Q: What surface of the target does this antibody Fv cover?

A: It covers a patch of helices and loops on a Desulfobacter VapC family toxin, from a type II toxin-antitoxin system. The patch includes an aromatic stretch near the C-terminus, flanked by charged residues.

Q: Here is the target: MIFLDTCALLYYAFERKQLSFTATRKIEENDGFLISSISIWEIGIKIKKGKLNIPISLQEFISKLHQVHHFYILSIDEKIWMDSLNLVWDHRDPADRVIVASAGANHMELLTSDRIILDFYFKAVW

And here is the starting Fv: VH: QVQLVESGPGRVKPSQTLSLTCTVSGDSISDDDYKWNWIRQPAGKELEWIGRINHNGRTIYNPSLKSRVTISVDRSKNEFSLTLNSVTAADTAVYFCGRIDLRTGLKYWGQGTLVTVSS VL: AIQMTQSPSTLSASVGDRVTITCRASQDFTWFLAWYQQKPGKAPKLLIYDVNKLLSGVPTRFSGSGSGTEFTLTISSLQPDDFASYYCQQLDGYITFGRGTKVEIK

Co-folded model of the target and the binder:
């Protein structure tokens, strides 16, 4: 199982050529995937701001994700919110903090191209 | 079996630059599953992490040392290196290189090399 | 950065004793706590990772536990090979080590 951040999810779903060699290998090596539900919120906000265009509606995209074999969307409980707040990390992006907290609490590798996450979370790869 | 071996001068004069090399055998430093670390331990004192570098050259340093530290990788020699500027007697320690595996963390260590900072 | 306060600093014990070493984090956030054994003149050796996961080849008398700010290494029945120094280490961004606990023969 491997955790995806929002950008890695979008590359996986719509832009596979943008995946690094490492990211492609990690996707092939893992039997399943997790994302945080905050990635849905990030995608939705970017679409509303006109900063992201995907070829289907967000609701249709989520429906298709539920059809992917061994693909899981994790809810955010009080513990994950508190972990995200308590990270000893000066990066302020709430979504990045929640994603890192979710991957860390589950002791999972995190697929991300974000340099700031790669520097902080030692199980982050790209 | 992976092996890490530290090498460099055992003695460095104050205000000069400490330079160490870790030679990696049994695995490739270009492997993207691993992160490469420097750690030091003054005699009878606590272990101190200096910093790490990954296969693509990205670094993260201990904030207390960041202004003086450079870590680099030489893929052709299967090596990574530490440079510590403006050393003082407080930098006298055994220096270890180490490898972080994504599953287990900092599992593999070199044997360590003593570096003494003295006039 | 997270400080790790380790106790006791020195512990005298006999073969067969149950030994407990405690590590306390300055902040309530440690997923990747590890325990190391170090003998004089040697590099540290990993025993336990991710708080409670025993590394393959490490004897089952070693165990780890804890959550939040307080973590424990336990040796259920001390053996002669276990007289050494023990360090906790966190890996939640930066790496921080405890000051160590020396386990000595009584």
């Amino acid at each position: 199982m491997i955790f995806l951040d929002t950008c890695a999810l979008l590359y996986y779903a719509f832009e596979r050529k943008q995946l690094s060699f490492t990211a492609t290998r990690k996707i092939e090596e893992n039997d399943g995937f997790l994302i945080s539900s905050i990635s849905i919120w990030e995608i939705g906000i970017k679409i509303k701001k006109g900063k992201l265009n995907i070829p289907i509606s967000l609701q249709e995209f989520i429906s298709k994700l539920h059809q992917v074999h061994h693909f899981y969307i994790l809810s955010i409980d009080e513990k994950i919110w508190m972990d995200s707040l308590n990270l000893v990390w000066d990066h302020r992006d709430p979504a990045d903090r929640v994603i890192v907290a979710s991957a860390g609490a589950n002791h999972m590798e995190l697929l991300t191209s974000d340099r700031i996450i790669l520097d902080f979370y030692f199980k982050a790869v790209w | 079996q992976v092996q890490l071996v530290e090498s460099g001068p055992g003695r460095v004069k104050p205000s000069q630059t400490l330079s160490l090399t870790c030679t990696v055998s049994g695995d490739s430093i270009s492997d993207d599953d691993y992160k490469w670390n420097w750690i030091r331990q003054p005699a009878g004192k606590e272990l101190e992490w200096i910093g790490r570098i990954n296969h693509n050259g990205r670094t993260i340093y201990n904030p207390s040392l960041k202004s003086r530290v450079t870590i680099s990788v030489d893929r052709s020699k299967n090596e990574f290196s530490l440079t510590l500027n403006s050393v003082t007697a407080a930098d006298t320690a055994v220096y270890f290189c180490g490898r972080i595996d994504l599953r287990t963390g900092l599992k593999y260590w070199g044997q360590g090399t003593l570096v003494t900072v003295s006039s | 950065a997270i400080q790790m306060t380790q106790s006791p600093s020195t512990l005298s014990a006999s073969v067969g004793d149950r030994v407990t070493i405690t590590c306390r984090a300055s902040q309530d956030f440690t997923w990747f706590l590890a325990w190391y054994q170090q003998k004089p003149g040697k590099a540290p050796k990993l025993l336990i990772y991710d708080v409670n996961k025993l590394l393959s080849g490490v004897p089952t008398r070693f165990s780890g536990s804890g959550s939040g700010t307080e973590f424990t290494l336990t040796i259920s029945s001390l053996q002669p090979d276990d007289f050494a120094s023990y360090y906790c280490q966190q890996l939640d961004g930066y790496i921080t080590f405890g000051r160590g606990t020396k386990v000595e023969i009584k």

How should I read the comparisons?

A: All structures and binding effects here are computed, and none is measured. H: and L: mark the binder's heavy and light chains, while target residues have no prefix. Numbering is sequential along each chain. Each design is compared with its parent, the best design so far.

Q: What does H:N56->R do?

A: It comes out ahead in the prediction and becomes the parent. Neither side chain at this CDR-H2 position holds a steady contact with the target, and H:D32 loses its salt bridge to R25, so the contacts don't explain the gain.

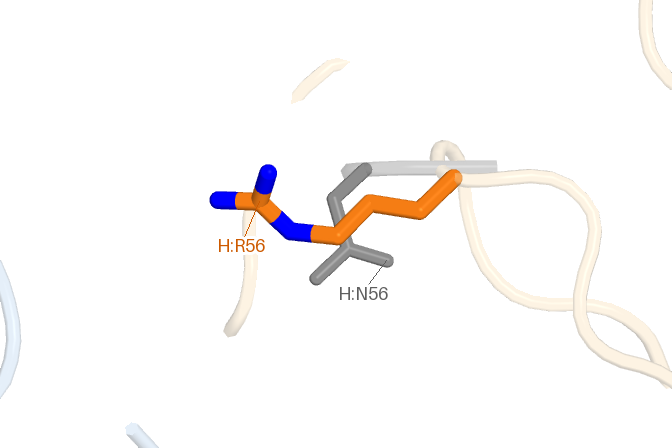
H:N56->R is shown with the old side chain gray and the new one orange; target residues, blue in close-ups, are too distant to appear. Throughout, dashed lines are the polar contacts of just the one model drawn; the text follows the consensus of the predictions, so the two can differ.

Q: And H:D101->H, in CDR-H3?

A: It is predicted to bind far more weakly and is dropped. Both residues only graze F122. Elsewhere H:L102 gains contact with F122, but H:R52 loses its hydrogen bond to the D119 backbone, and like charges approach: H:D33 near E109, and H:R103 near K26. The aspartate may help position the loop.

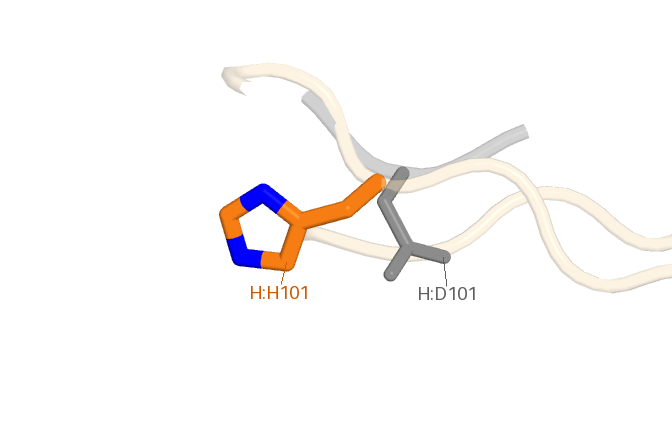
H:D101->H is shown with no target residue near enough to draw.

Q: What about L:F32->Y?

A: Predicted binding is about the same, so the parent stays. In CDR-L1, phenylalanine lies against G104, H107, Y121, F122 and K123, whereas tyrosine keeps only F122. L:W31 trades D83 and A105 for F120 and Y121, which may compensate.

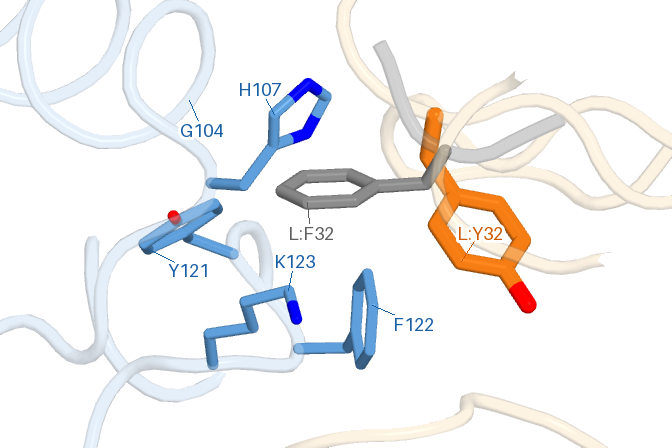
L:F32->Y is shown with G104, H107, Y121, F122 and K123.

Q: How do H:D32->N, L:D92->S and L:Y94->F fare together?

A: They make a poorer predicted binder and aren't kept. In CDR-H1, asparagine loses the aspartate's hydrogen bond and packing with T22. CDR-L3 changes little: position 92 stays marginal, and position 94 still meets V88. Losing T22 is a plausible cause, though it isn't isolated.

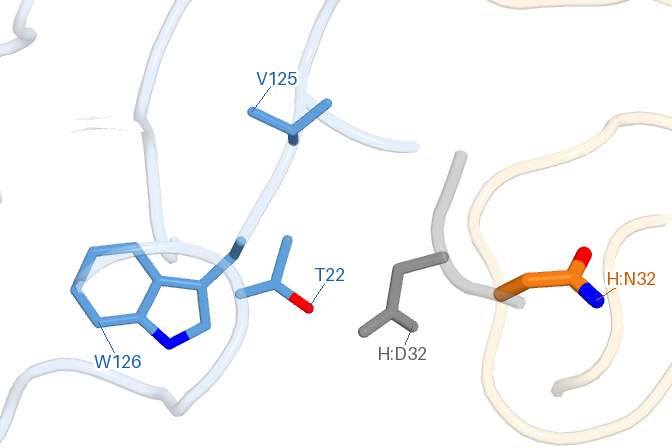
H:D32->N is shown with T22, V125 and W126.

Q: What happens with L:D50->G and L:Y94->G?

A: The design falls far behind in the prediction and is discarded. In the parent, L:D50 in CDR-L2 rests against H107 and forms a salt bridge with K123, while L:Y94 meets V88. Glycines remove those side chains and may loosen the loops, but the modelled complex is too uncertain to show new contacts.

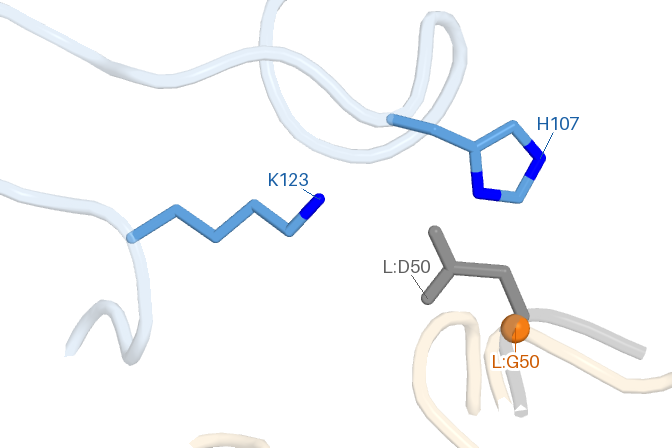
L:D50->G is shown with H107 and K123.

Q: And L:D28->Y, L:F29->M and L:L91->Q?

A: Expected affinity is essentially unchanged, and the parent stands. Position 28 stays peripheral, methionine loses the phenylalanine's contacts with N86 and L87, and glutamine meets F122 as leucine does. L:F32 also leaves G104 and H107, and H:R52 loses its bond to the F120 backbone. These losses seem tolerable or offset.

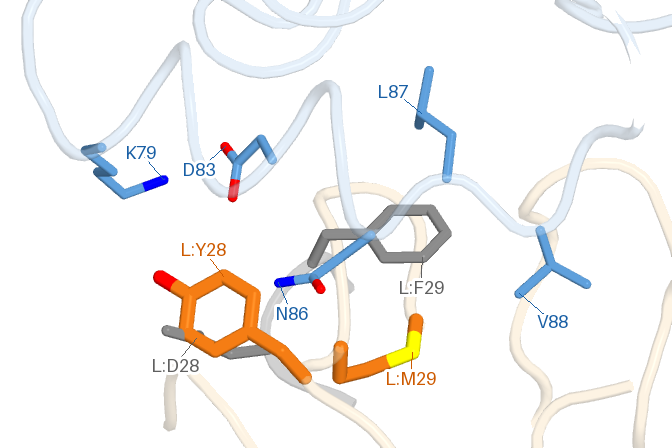
L:F29->M and L:D28->Y are shown with K79, D83, N86, L87 and V88.

Q: What does H:R52->Y do?

A: It is predicted to weaken binding greatly, so arginine stays. From CDR-H2, arginine donates hydrogen bonds to the backbone of D119 and F120, while tyrosine only skims D119. H:L102 also loses its hold on K123, and L:F32 leaves G104. New links from H:D32 to R25 and H:R56 to W126 apparently cannot compensate.

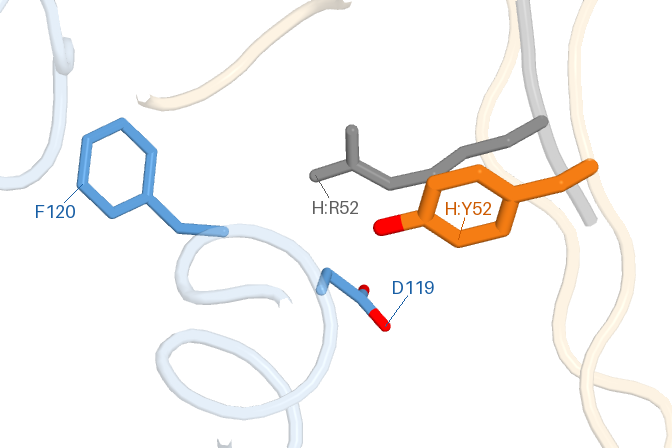
H:R52->Y is shown with D119 and F120.

Q: How about H:D32->S with L:D92->M?

A: This design is predicted to bind more tightly and becomes the parent. Serine preserves the hydrogen bond and packing with T22. Methionine lies against F120 and Y121, where aspartate hardly reaches F120, and a nonpolar chain plausibly suits those rings better. L:G93 gains a backbone-to-backbone hydrogen bond with F120 as H:R52 loses its own bond there, and H:R56 bonds to the W126 backbone. Neither substitution can take sole credit.

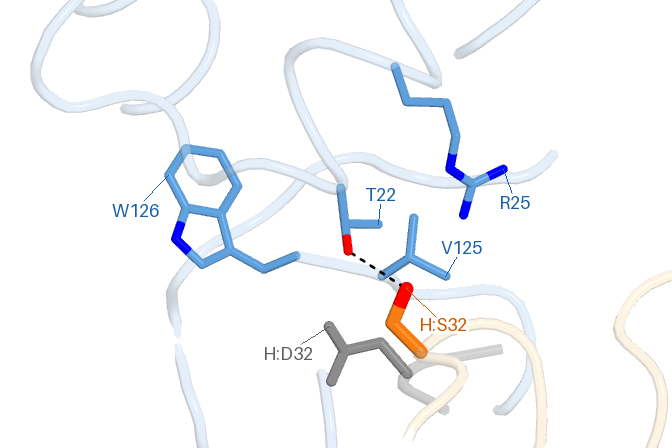
H:D32->S is shown with T22, R25, V125 and W126.

Q: And L:M92->I?

A: It comes out about level in the prediction, so methionine remains. Isoleucine keeps F120 but loses Y121, while H:K35 gains contact with F122 and H:R52 regains the F120 backbone. Either nonpolar side chain appears acceptable.

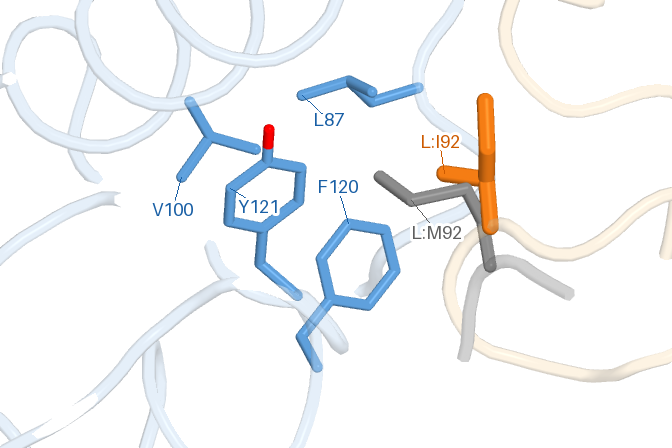
L:M92->I is shown with L87, V100, F120 and Y121.

Q: What of H:R58->H, H:L102->Q and L:G93->W?

A: They are expected to reduce affinity sharply, and none is kept. Histidine still touches D119 but lacks the arginine's salt bridge to it. In CDR-H3, glutamine retains K123 and V125 but leaves E109. Tryptophan leans on F120 without the glycine's backbone bond. CDR-H1 also loses its links to T22 and K26, although H:N54 and H:R56 pick up D119. Any of these substitutions could be responsible.

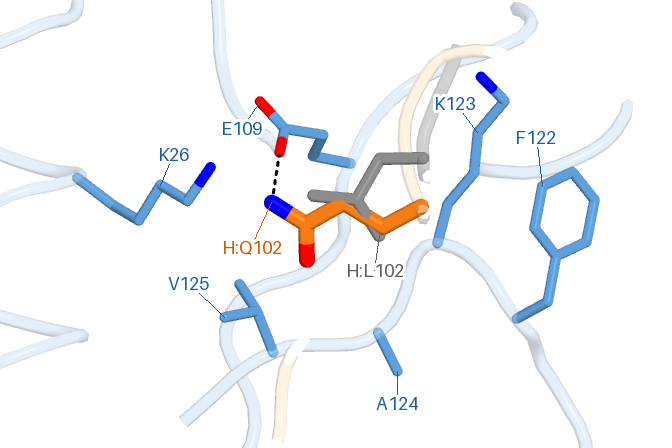
H:L102->Q is shown with K26, E109, F122, K123, A124 and V125.

Q: How do H:I60->Y, H:R103->K and L:N52->D fare?

A: They give a better predicted binder, which becomes the parent. In CDR-H2, tyrosine keeps the isoleucine's contact with D119 and also reaches F120. Heavy position 103 still only brushes K123, and light position 52 has no stable contact either way. Added aromatic packing may help, but the substitutions aren't separated.

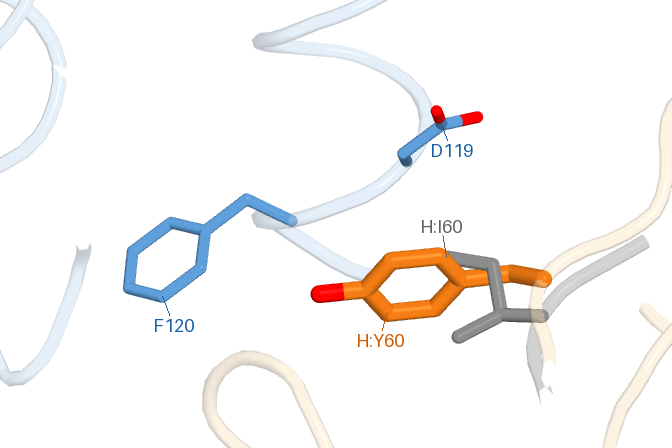
H:I60->Y is shown with D119 and F120.

Q: What does H:R52->Y do on this parent?

A: It again comes out far behind in the prediction and is dropped. This time tyrosine bonds to the D119 backbone just as arginine does, so the contacts don't account for the loss. Arginine's charge or flexible shape near acidic D119 may matter in both designs.

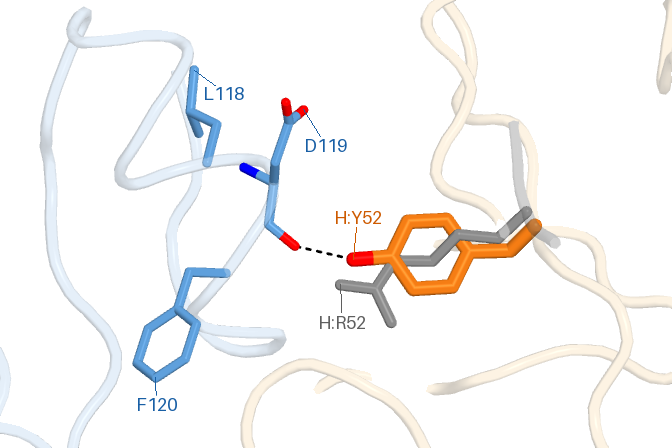
H:R52->Y is shown with L118, D119 and F120.

Q: And H:L102->A with L:W31->K?

A: The pair is predicted to weaken binding, so the parent stays. Alanine keeps E109 and the backbone bond to K123, but loses packing against K123 and V125. Lysine gives up the tryptophan's contacts with L87 and A101. It gains a salt bridge to D83 and a backbone bond to H107, yet sits near the like-charged K79. Lost nonpolar surface at either site could explain the result.

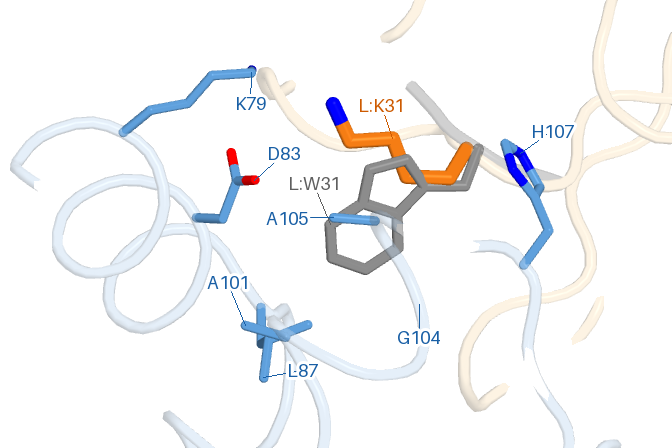
L:W31->K is shown with K79, D83, L87, A101, G104, A105 and H107.

Q: What about L:L91->P?

A: Predicted affinity holds about steady, and leucine is retained. Both residues meet F122 from CDR-L3, so proline's rigid ring seems tolerated. H:Y60 loses F120, while H:K103 gains a backbone bond to K123.

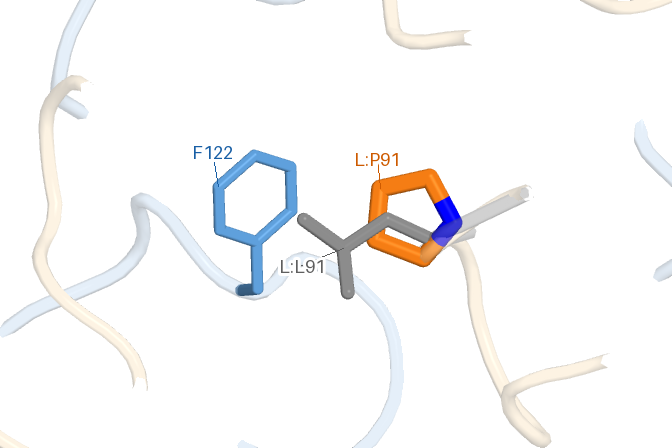
L:L91->P is shown with F122.

Q: How does H:L102->W fare?

A: It is a far poorer predicted binder and isn't kept. Tryptophan preserves E109 and the backbone bond to K123, and H:K103 gains a bond to K123 too, but the leucine's packing against K123 and V125 disappears. The larger ring probably fits this spot poorly.

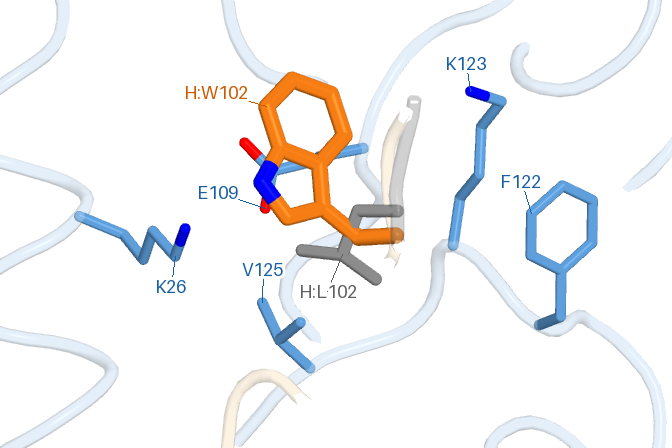
H:L102->W is shown with K26, E109, F122, K123 and V125.

Q: And H:K103->D with L:G93->Y?

A: This design is predicted to bind much more weakly and is set aside. Heavy position 103 stays marginal to K123. Tyrosine meets V88 and F120 but loses the glycine's backbone bond to F120. Elsewhere L:F29 gains D83, and L:D50 forms a salt bridge with K123. The lost bond echoes L:G93->W, suggesting that bulk blocks a close backbone approach, though the charge reversal may also contribute.

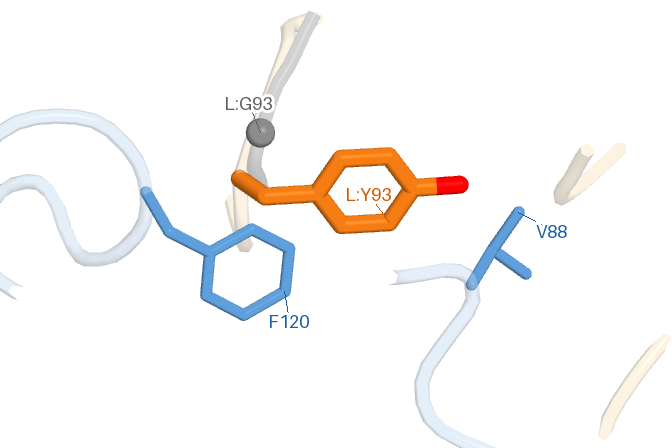
L:G93->Y is shown with V88 and F120.

Q: Which design is best overall?

A: It is the one carrying H:D32->S, H:N56->R, H:I60->Y, H:R103->K, L:N52->D and L:D92->M. It is predicted to bind far more tightly than the start, and its interface is modelled with confidence.

Its sequence is: VH: QVQLVESGPGRVKPSQTLSLTCTVSGDSISDSDYKWNWIRQPAGKELEWIGRINHRGRTYYNPSLKSRVTISVDRSKNEFSLTLNSVTAADTAVYFCGRIDLKTGLKYWGQGTLVTVSS VL: AIQMTQSPSTLSASVGDRVTITCRASQDFTWFLAWYQQKPGKAPKLLIYDVDKLLSGVPTRFSGSGSGTEFTLTISSLQPDDFASYYCQQLMGYITFGRGTKVEIK

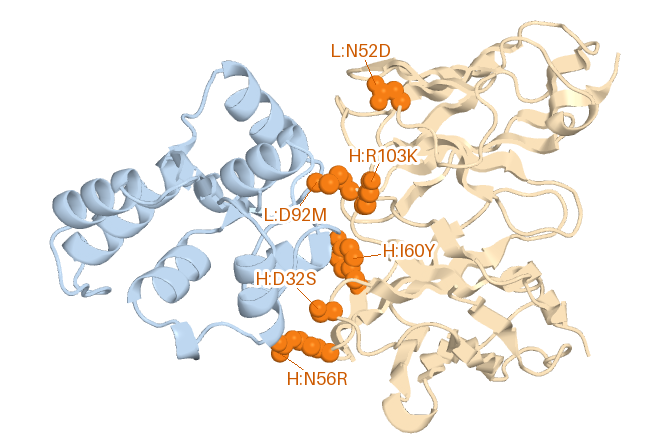
The whole final complex is shown with the target pale blue, the binder pale orange and side chains that differ from the start as orange spheres.

Q: What does this target want from a binder?

A: The predictions favor nonpolar packing and backbone hydrogen bonds along the stretch from D119 to V125. Single substitutions give the clearest support for arginine at H:52, leucine at H:102 and aspartate at H:101, although that aspartate scarcely contacts the target. Of the residues tried at H:102, only leucine lies against E109, K123 and V125 together.

Combined substitutions more tentatively favor methionine at L:92, where isoleucine does about as well, along with glycine at L:93 and tyrosine at H:60, all around F120. Further out, they favor tryptophan at L:31, arginine at H:58 for D119, and a small hydrogen-bonding residue at H:32 for T22. L:91 accepts varied side chains, and L:32 takes phenylalanine or tyrosine.

The predictions argue against tyrosine at H:52, histidine at H:101, tryptophan at H:102, glycines at both L:50 and L:94, and probably bulky rings at L:93.